Variants of a nanobody designed against a WXG100 family protein

The target was a WXG100 family type VII secretion target from Actinomycetes, with the sequence: MAFKGADTDQLRQLASKLNNESSTINGIISQLNSAVSSVNWQGPDATRFKSDWTSTHVPALKNVASALSTASAAATKNASEQDSASG

The starting nanobody, numbered sequentially rather than by an antibody scheme, had the sequence: QVQLVESGGGLVQAGGSLRLSCAASGSTFGIWNMGWYRQAPGKQRELVAAITSGGSTVYGDFVKGRFTISRGNAKNTVYLQMNSLSVEDTAVYYCAADFIEEPPEYLGVEEVWQVWGQGTQVTVSS

Predicted starting complex, target first:
């Protein structure tokens, strides 16, 4: 009854932090994409690296950011369910 | 989560025109890039056109000059005006969305795109 909001507040703070870190990861991805795109590097090794970067590494990094966003939504959902159940 | 729904496909005579539309719904905040890909039977999916949130456009080599991509005022709808169609343009056309700002040359890499529509069939008859 009296302390329900404290646990729910911590879950919502966790959700906010997860969402903020997901945004931080997206910023890192954008900066690295610019760096890889602009590097003065040519030849078969450069071509392979840039291909691996766009086809494999970028999607993997985007999946990490997505996982954090999903975890944020789960924390928010659990906070809402706890509020409802504690009535 | 974002859903993309294409419309405007169909049967058209060679030399004709079609306008495809794609509407994003759901959590559309933060969509940076939208685009169109196509896949003909037995071929790999290939970039047709892409447009950034700032309005910059990229076209596949085969479609520059005939097709025009544009984006609606709310930036969660994209259009493809297709003119001077030929039989080689027959394919399923897919809408795609990307939530990361990135260099235009990345928009031709299929794996970069994060959300895909179900596709709309375009058939060009001679």
């Amino acid at each position: 009854m009296a302390f329900k909001g404290a646990d729910t507040d911590q879950l919502r703070q966790l959700a906010s932090k997860l969402n903020n870190e997901s945004s931080t990861i997206n910023g890192i991805i954008s900066q690295l994409n610019s760096a890889v795109s602009s590097v003065n590097w040519q030849g078969p090794d450069a071509t392979r690296f840039k291909s691996d970067w766009t086809s494999t590494h970028v999607p993997a990094l985007k999946n990490v950011a997505s996982a954090l966003s999903t975890a944020s939504a789960a924390a928010t959902k659990n906070a809402s369910e706890q509020d409802s159940a504690s009535g | 989560q974002v859903q993309l729904v294409e419309s405007g496909g169909g049967l058209v005579q060679a030399g004709g025109s079609l306008r495809l539309s794609c509407a994003a719904s759901g959590s559309t905040f933060g969509i940076w890039n939208m685009g169109w890909y196509r896949q003909a039977p037995g071929k790999q999916r290939e970039l047709v056109a892409a447009i950034t949130s700032g309005g910059s456009t990229v076209y596949g080599d085969f479609v520059k000059g005939r097709f025009t991509i544009s984006r609606g005022n709310a930036k969660n709808t994209v259009y493809l005006q297709m003119n001077s169609l030929s039989v080689e343009d027959t394919a399923v056309y897919y809408c795609a969305a990307d939530f990361i700002e990135e260099p235009p040359e990345y928009l031709g890499v299929e794996e970069v795109w994060q959300v895909w529509g179900q596709g709309t069939q375009v058939t060009v008859s001679s």

All structures were computed, and the effect of each change on binding was likewise predicted rather than measured.

Trial 1 made the change V112L in the binder's CDR3 and left predicted binding about the same. V112 had met the target through a hydrogen bond from its backbone to K62. Leucine kept that bond and also reached target T54, V58 and P59, while binder Y106 gained contact with target S37. The added packing brought no clear benefit by itself, and the starting sequence remained the working design.

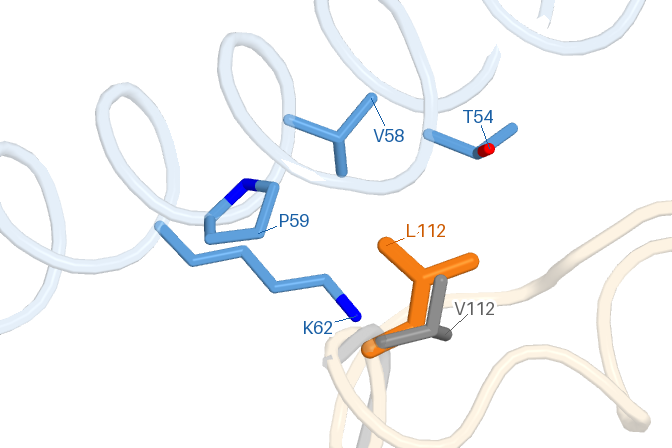
V112L is shown with the old side chain in gray, the new one in orange, and target T54, V58, P59 and K62 in blue. Only one of the repeated predictions is pictured each time, with dashes for its possible hydrogen bonds; some don't hold up in repeat predictions, and the text doesn't count them.

In trial 2, V112E was predicted to diminish binding. Valine's backbone had bonded to target K62, but the glutamate variant could not be placed reliably on the target. Although a lysine lay nearby, a carboxylate may have been poorly suited to the nonpolar surface of target V58 and P59.

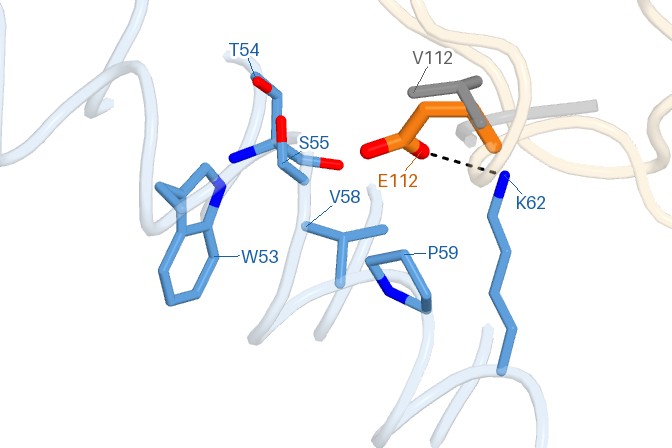
V112E is shown with target W53, T54, S55, V58, P59 and K62.

Trial 3 introduced E102A in CDR3, and the modelled interface deteriorated sharply. The glutamate had rested against target N33, hydrogen-bonded to it and formed a salt bridge with target K62. Alanine's methyl group could supply neither polar interaction, which probably explained why no dependable binding arrangement emerged.

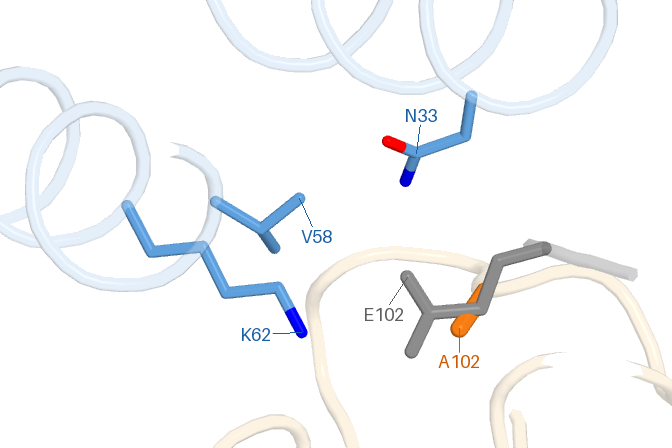
E102A, superimposed on the working design's pose, is shown with target N33, V58 and K62.

Trial 4 combined P103N, E105R and V112Y in CDR3 and was predicted to diminish binding greatly. Previously, P103 had lain against target N33 and S37, E105 had hydrogen-bonded to S37, and the V112 backbone had bonded to K62. The variant's position on the target was uncertain. A loosened loop, a reversed charge or a bulky ring could each have been responsible.

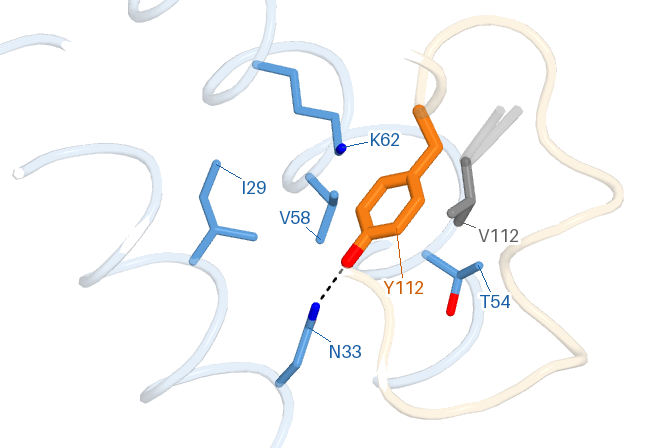
V112Y is shown with target I29, N33, T54, V58 and K62.

With W32K in CDR1 and V109L and V112L in CDR3, the modelled interface improved in trial 5. Binder residue 32 made no consistent target contact before or after, and L109 lay against target T54 as valine had. L112 added nonpolar contact with target V58 and P59 while keeping the backbone bond to K62. Meanwhile, binder Y106 lost its hydrogen bond to the target N33 backbone, and binder E111 eased away from target S55. Since V112L alone had been neutral, the gain apparently required at least one of the other changes. All three were carried into the working design.

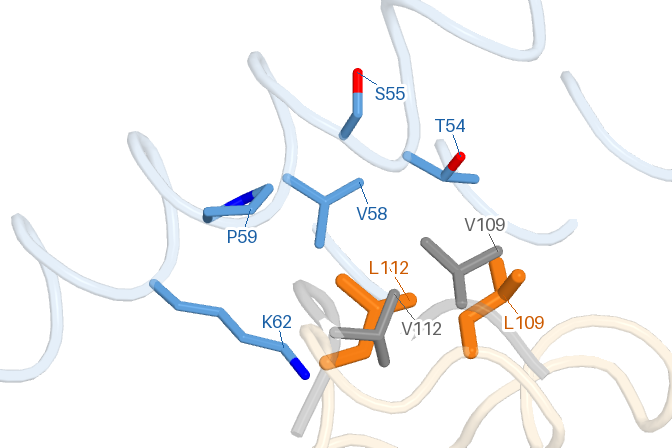
V112L and V109L are shown with target T54, S55, V58, P59 and K62.

Trial 6 tested L112W, which caused a large deterioration of the modelled interface. Tryptophan retained the contact with target V58 and the backbone bond to K62, gave up P59, spread over N33, T54 and K62, and hydrogen-bonded to the T54 backbone. However, binder P103 lost its packing against target N33 and S37. The large ring seemed to win its contacts by displacing another part of the loop.

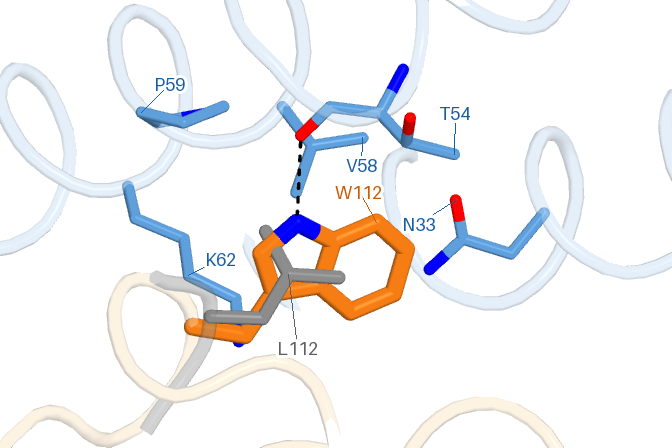
L112W is shown with target N33, T54, V58, P59 and K62.

The reversion L112V, in trial 7, was predicted to diminish binding severely. Leucine had covered target V58 and P59, whereas the shorter valine yielded no trustworthy model of the complex. Because binder K32 and L109 were still present, this comparison showed that leucine mattered in their company, although it had made little difference in the starting sequence.

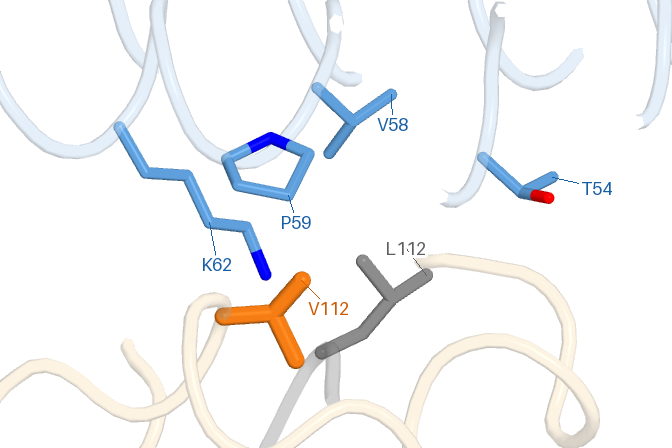
L112V is shown with target T54, V58, P59 and K62.

In trial 8, the CDR3 change E105M made the modelled interface deteriorate markedly. Glutamate had hydrogen-bonded to target S37, and with methionine the binder had no well-defined placement. A nonpolar side chain is a poor partner for a serine hydroxyl, although the loss of negative charge may also have contributed.

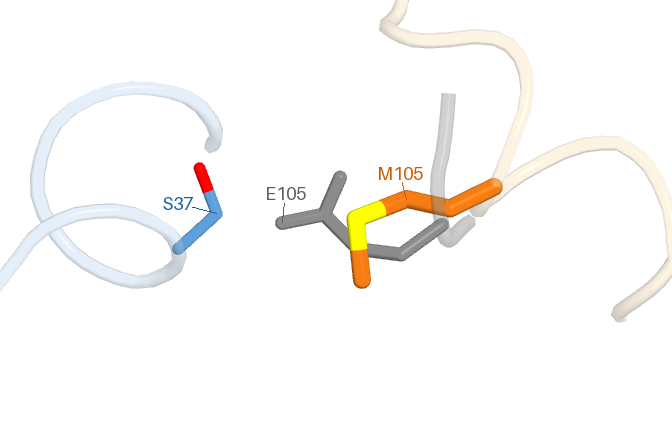
E105M is shown with target S37.

Trial 9 introduced E111Q in CDR3, a change predicted to boost binding. Glutamate had only grazed target T54 and S55, whereas glutamine formed a hydrogen bond to the T54 backbone. The two side chains have similar reach, but an amide can donate a hydrogen bond to a backbone carbonyl and a carboxylate cannot, which plausibly accounted for the gain. Q111 joined the working design.

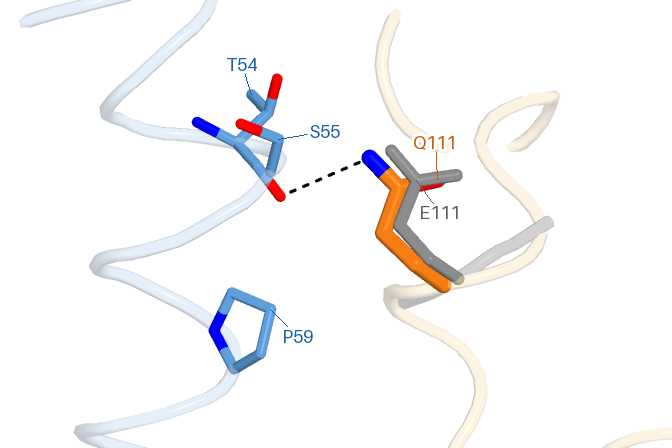
E111Q is shown with target T54, S55 and P59.

With P103T, in trial 10, the modelled interface deteriorated greatly. Proline had sat against target N33 and S37, while threonine made only glancing contact with these residues and S34. The proline ring probably served both as a compact surface against the target helix and as a restraint on the shape of CDR3.

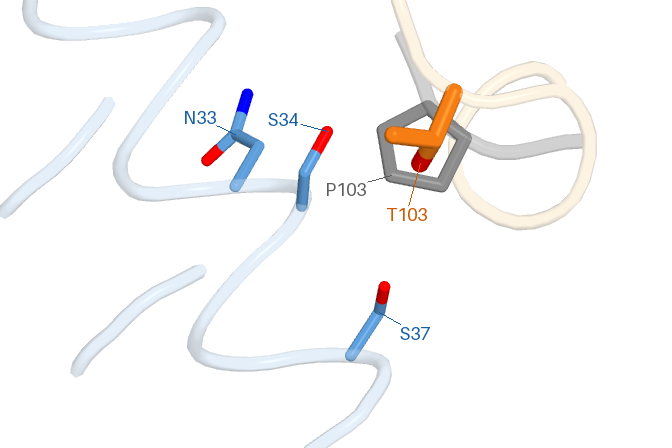
P103T is shown with target N33, S34 and S37.

Trial 11 made the CDR3 change Y106N, and predicted binding diminished steeply. Tyrosine had spanned target N33, S37, W53 and T54, but asparagine merely brushed T54. Binder I100 also lost contact with target S30, and the hydrogen bonds from binder E101 and E102 to target S30 and N33 disappeared. New contacts from binder Q111 to target P59 and from binder Q114 to target N26 did not compensate. The aromatic ring thus appeared to help seat the rest of the loop.

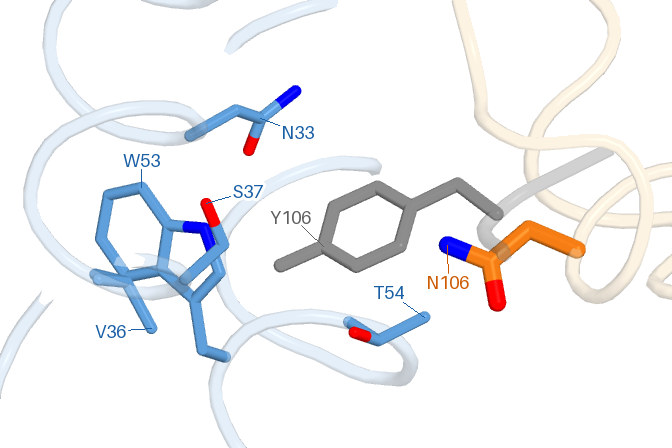
Y106N is shown with target N33, V36, S37, W53 and T54.

Trial 12 brought together E101A, P103E and L112Y in CDR3, and the modelled interface deteriorated severely. The original residues had supplied, respectively, a backbone hydrogen bond to target S30, contact with N33 and S37, and contact with V58 and P59. No reliable complex was obtained for the variant. Earlier single changes made binder positions 103 and 112 plausible causes, but the effects could not be separated.

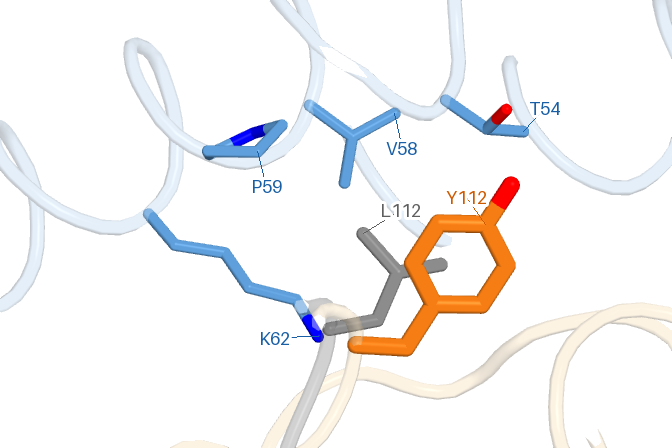
L112Y, superimposed on the working design's pose, is shown with target T54, V58, P59 and K62.

In trial 13, L112G was predicted to diminish binding substantially. Glycine preserved the backbone bond to target K62 but had no side chain to cover V58 and P59. The neighboring binder residue Q111 exchanged its hydrogen bond to target T54 for contact with P59. The backbone bond alone seemed insufficient, and glycine's flexibility may also have unsettled this stretch of the loop.

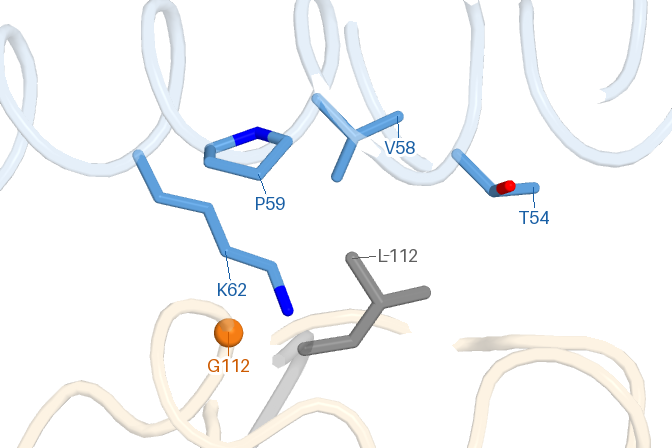
L112G is shown with target T54, V58, P59 and K62.

The change in trial 14 was E102T, under which the modelled interface deteriorated sharply. Glutamate had linked target N33 and K62 through a hydrogen bond and a salt bridge, and the threonine variant could not be positioned with any certainty. Taken with E102A, this suggested that a short polar side chain was no substitute for glutamate's reach and charge.

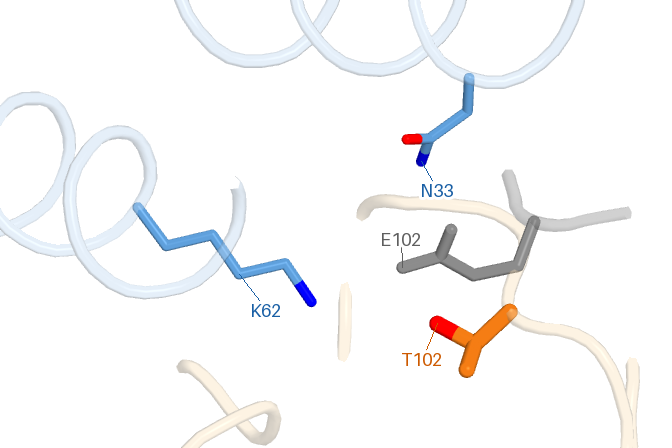
E102T is shown with target N33 and K62.

Trial 15 combined E101Y, Y106D and Q111H, which together greatly diminished predicted binding. In the working design, the E101 backbone had bonded to target S30, Y106 had covered the patch around target W53, and Q111 had bonded to the target T54 backbone. The variant's contacts could not be established. Removal of the ring at 106 was a plausible cause in light of Y106N, though it was not isolated here.

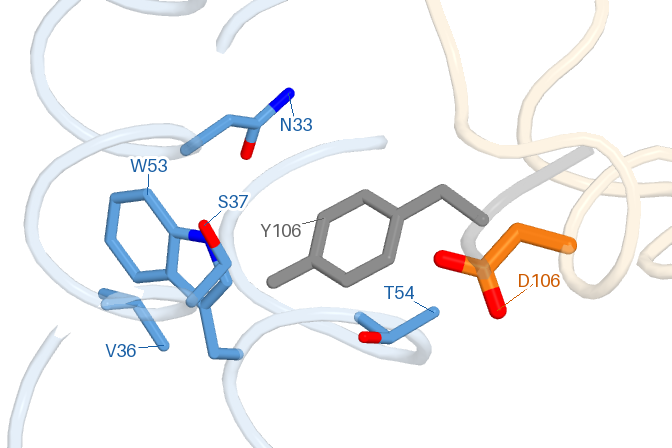
Y106D is shown with target N33, V36, S37, W53 and T54.

In trial 16, Q111D led to a large deterioration of the modelled interface. Glutamine's hydrogen bond to the target T54 backbone was lost, and aspartate found no lasting contact in its place. Both acidic residues had now fared worse than glutamine here, consistent with a preference for a neutral hydrogen-bond donor of sufficient length.

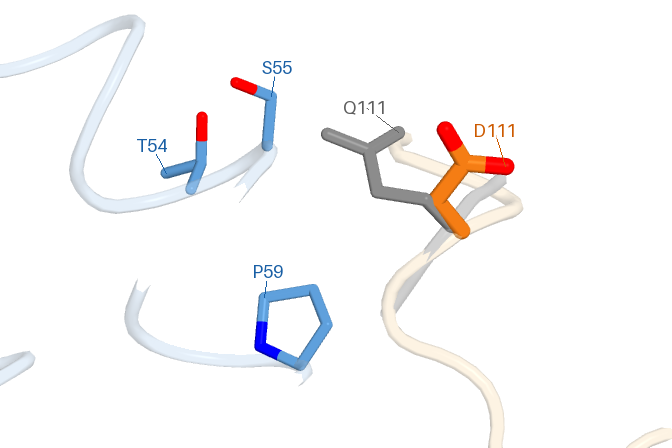
Q111D is shown with target T54, S55 and P59.

Trial 17 tested I100V in CDR3, and the modelled interface improved. Valine lay against target N26, I29, S30 and K62, just as isoleucine had, so the contacts did not explain the gain. The smaller beta-branched side chain may simply have fitted the space more comfortably. V100 was adopted into the working design.

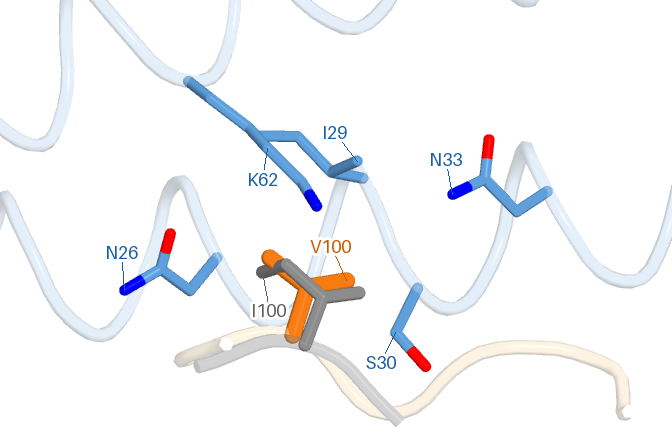
I100V is shown with target N26, I29, S30, N33 and K62.

Trial 18 introduced F29W in CDR1 with F99Y and V100L in CDR3, and was predicted to diminish binding markedly. Binder residue 29 had no regular target contact in either form, and residue 99 lost its faint contact with target N26. L100 still met target N26, I29 and K62 but no longer S30, and the backbone bond from binder E101 to S30 was lost. Leucine's different shape may have shifted the adjacent backbone, although the aromatic changes could have contributed.

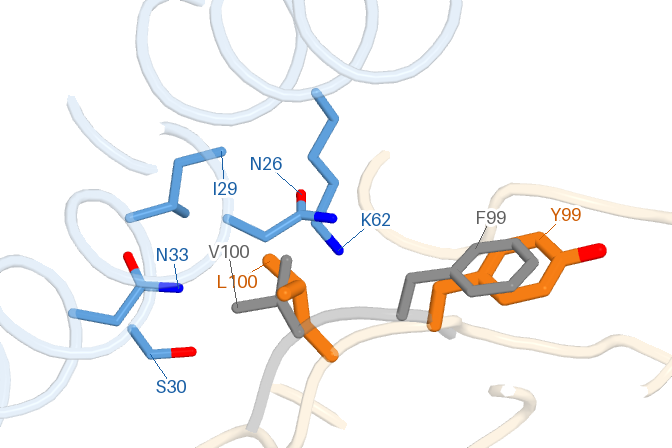
V100L and F99Y are shown with target N26, I29, S30, N33 and K62.

With F99W, Y106K and Q114L, all in CDR3, the modelled interface deteriorated greatly in trial 19. F99 had skimmed target N26, Y106 had rested on N33, W53 and T54, and Q114 had lain against K62. The variant adopted no convincing position on the target. This agreed with the other replacements of Y106, but no single change could be assigned the loss.

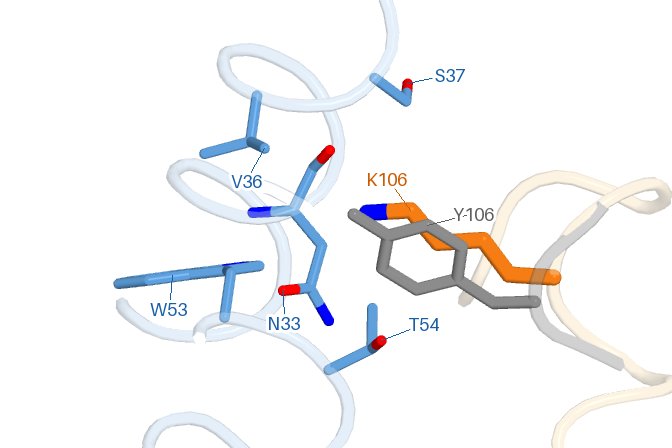
Y106K, superimposed on the working design's pose, is shown with target N33, V36, S37, W53 and T54.

The best design overall was that of trial 17, which carried W32K, I100V, V109L, E111Q and V112L. It was predicted to bind far better than the starting nanobody, and its interface was modelled with moderate confidence. Its sequence was: QVQLVESGGGLVQAGGSLRLSCAASGSTFGIKNMGWYRQAPGKQRELVAAITSGGSTVYGDFVKGRFTISRGNAKNTVYLQMNSLSVEDTAVYYCAADFVEEPPEYLGLEQLWQVWGQGTQVTVSS

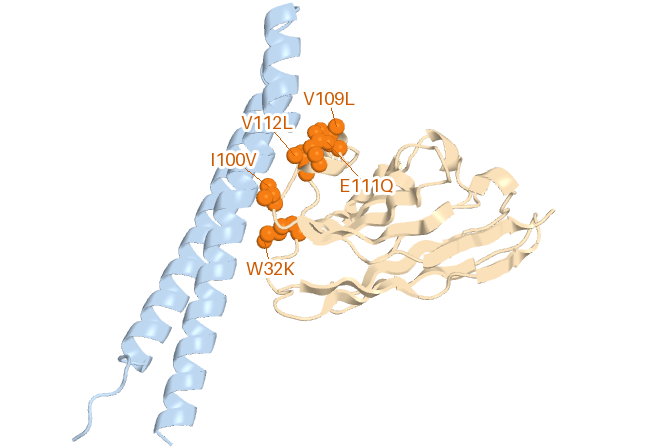
The final complex is shown with the target in pale blue, the binder in pale orange, and the side chains that differ from the start as orange spheres.

Overall, the predictions favored a binder that laid CDR3 across the target's helices, along N26 to S37 and W53 to K62. Target K62 was central, forming salt bridges with binder D98, which was never varied, and E102, bonding to the backbone of residue 112, and touching V100 and Q114. Along the first stretch, the preferred binder residues were a small branched valine at 100, a long acidic glutamate at 102 and a rigid proline at 103, with the backbone of 101 bonded to target S30. An aromatic tyrosine at 106 bridged the two stretches. Glutamate was strongly preferred to methionine at 105, although its bond to target S37 was absent from the final model.

Along the second stretch, the predictions favored a neutral amide at binder position 111 to meet the target T54 backbone, and a medium-sized aliphatic leucine at 112 to cover target V58 and P59, in the company of binder K32 and L109. They argued against shortening and neutralizing E102, replacing P103 or Y106, placing an acid at 111, or making 112 smaller, acidic or aromatic. Extra contacts did not by themselves boost predicted binding, particularly when they came at the expense of another part of the loop.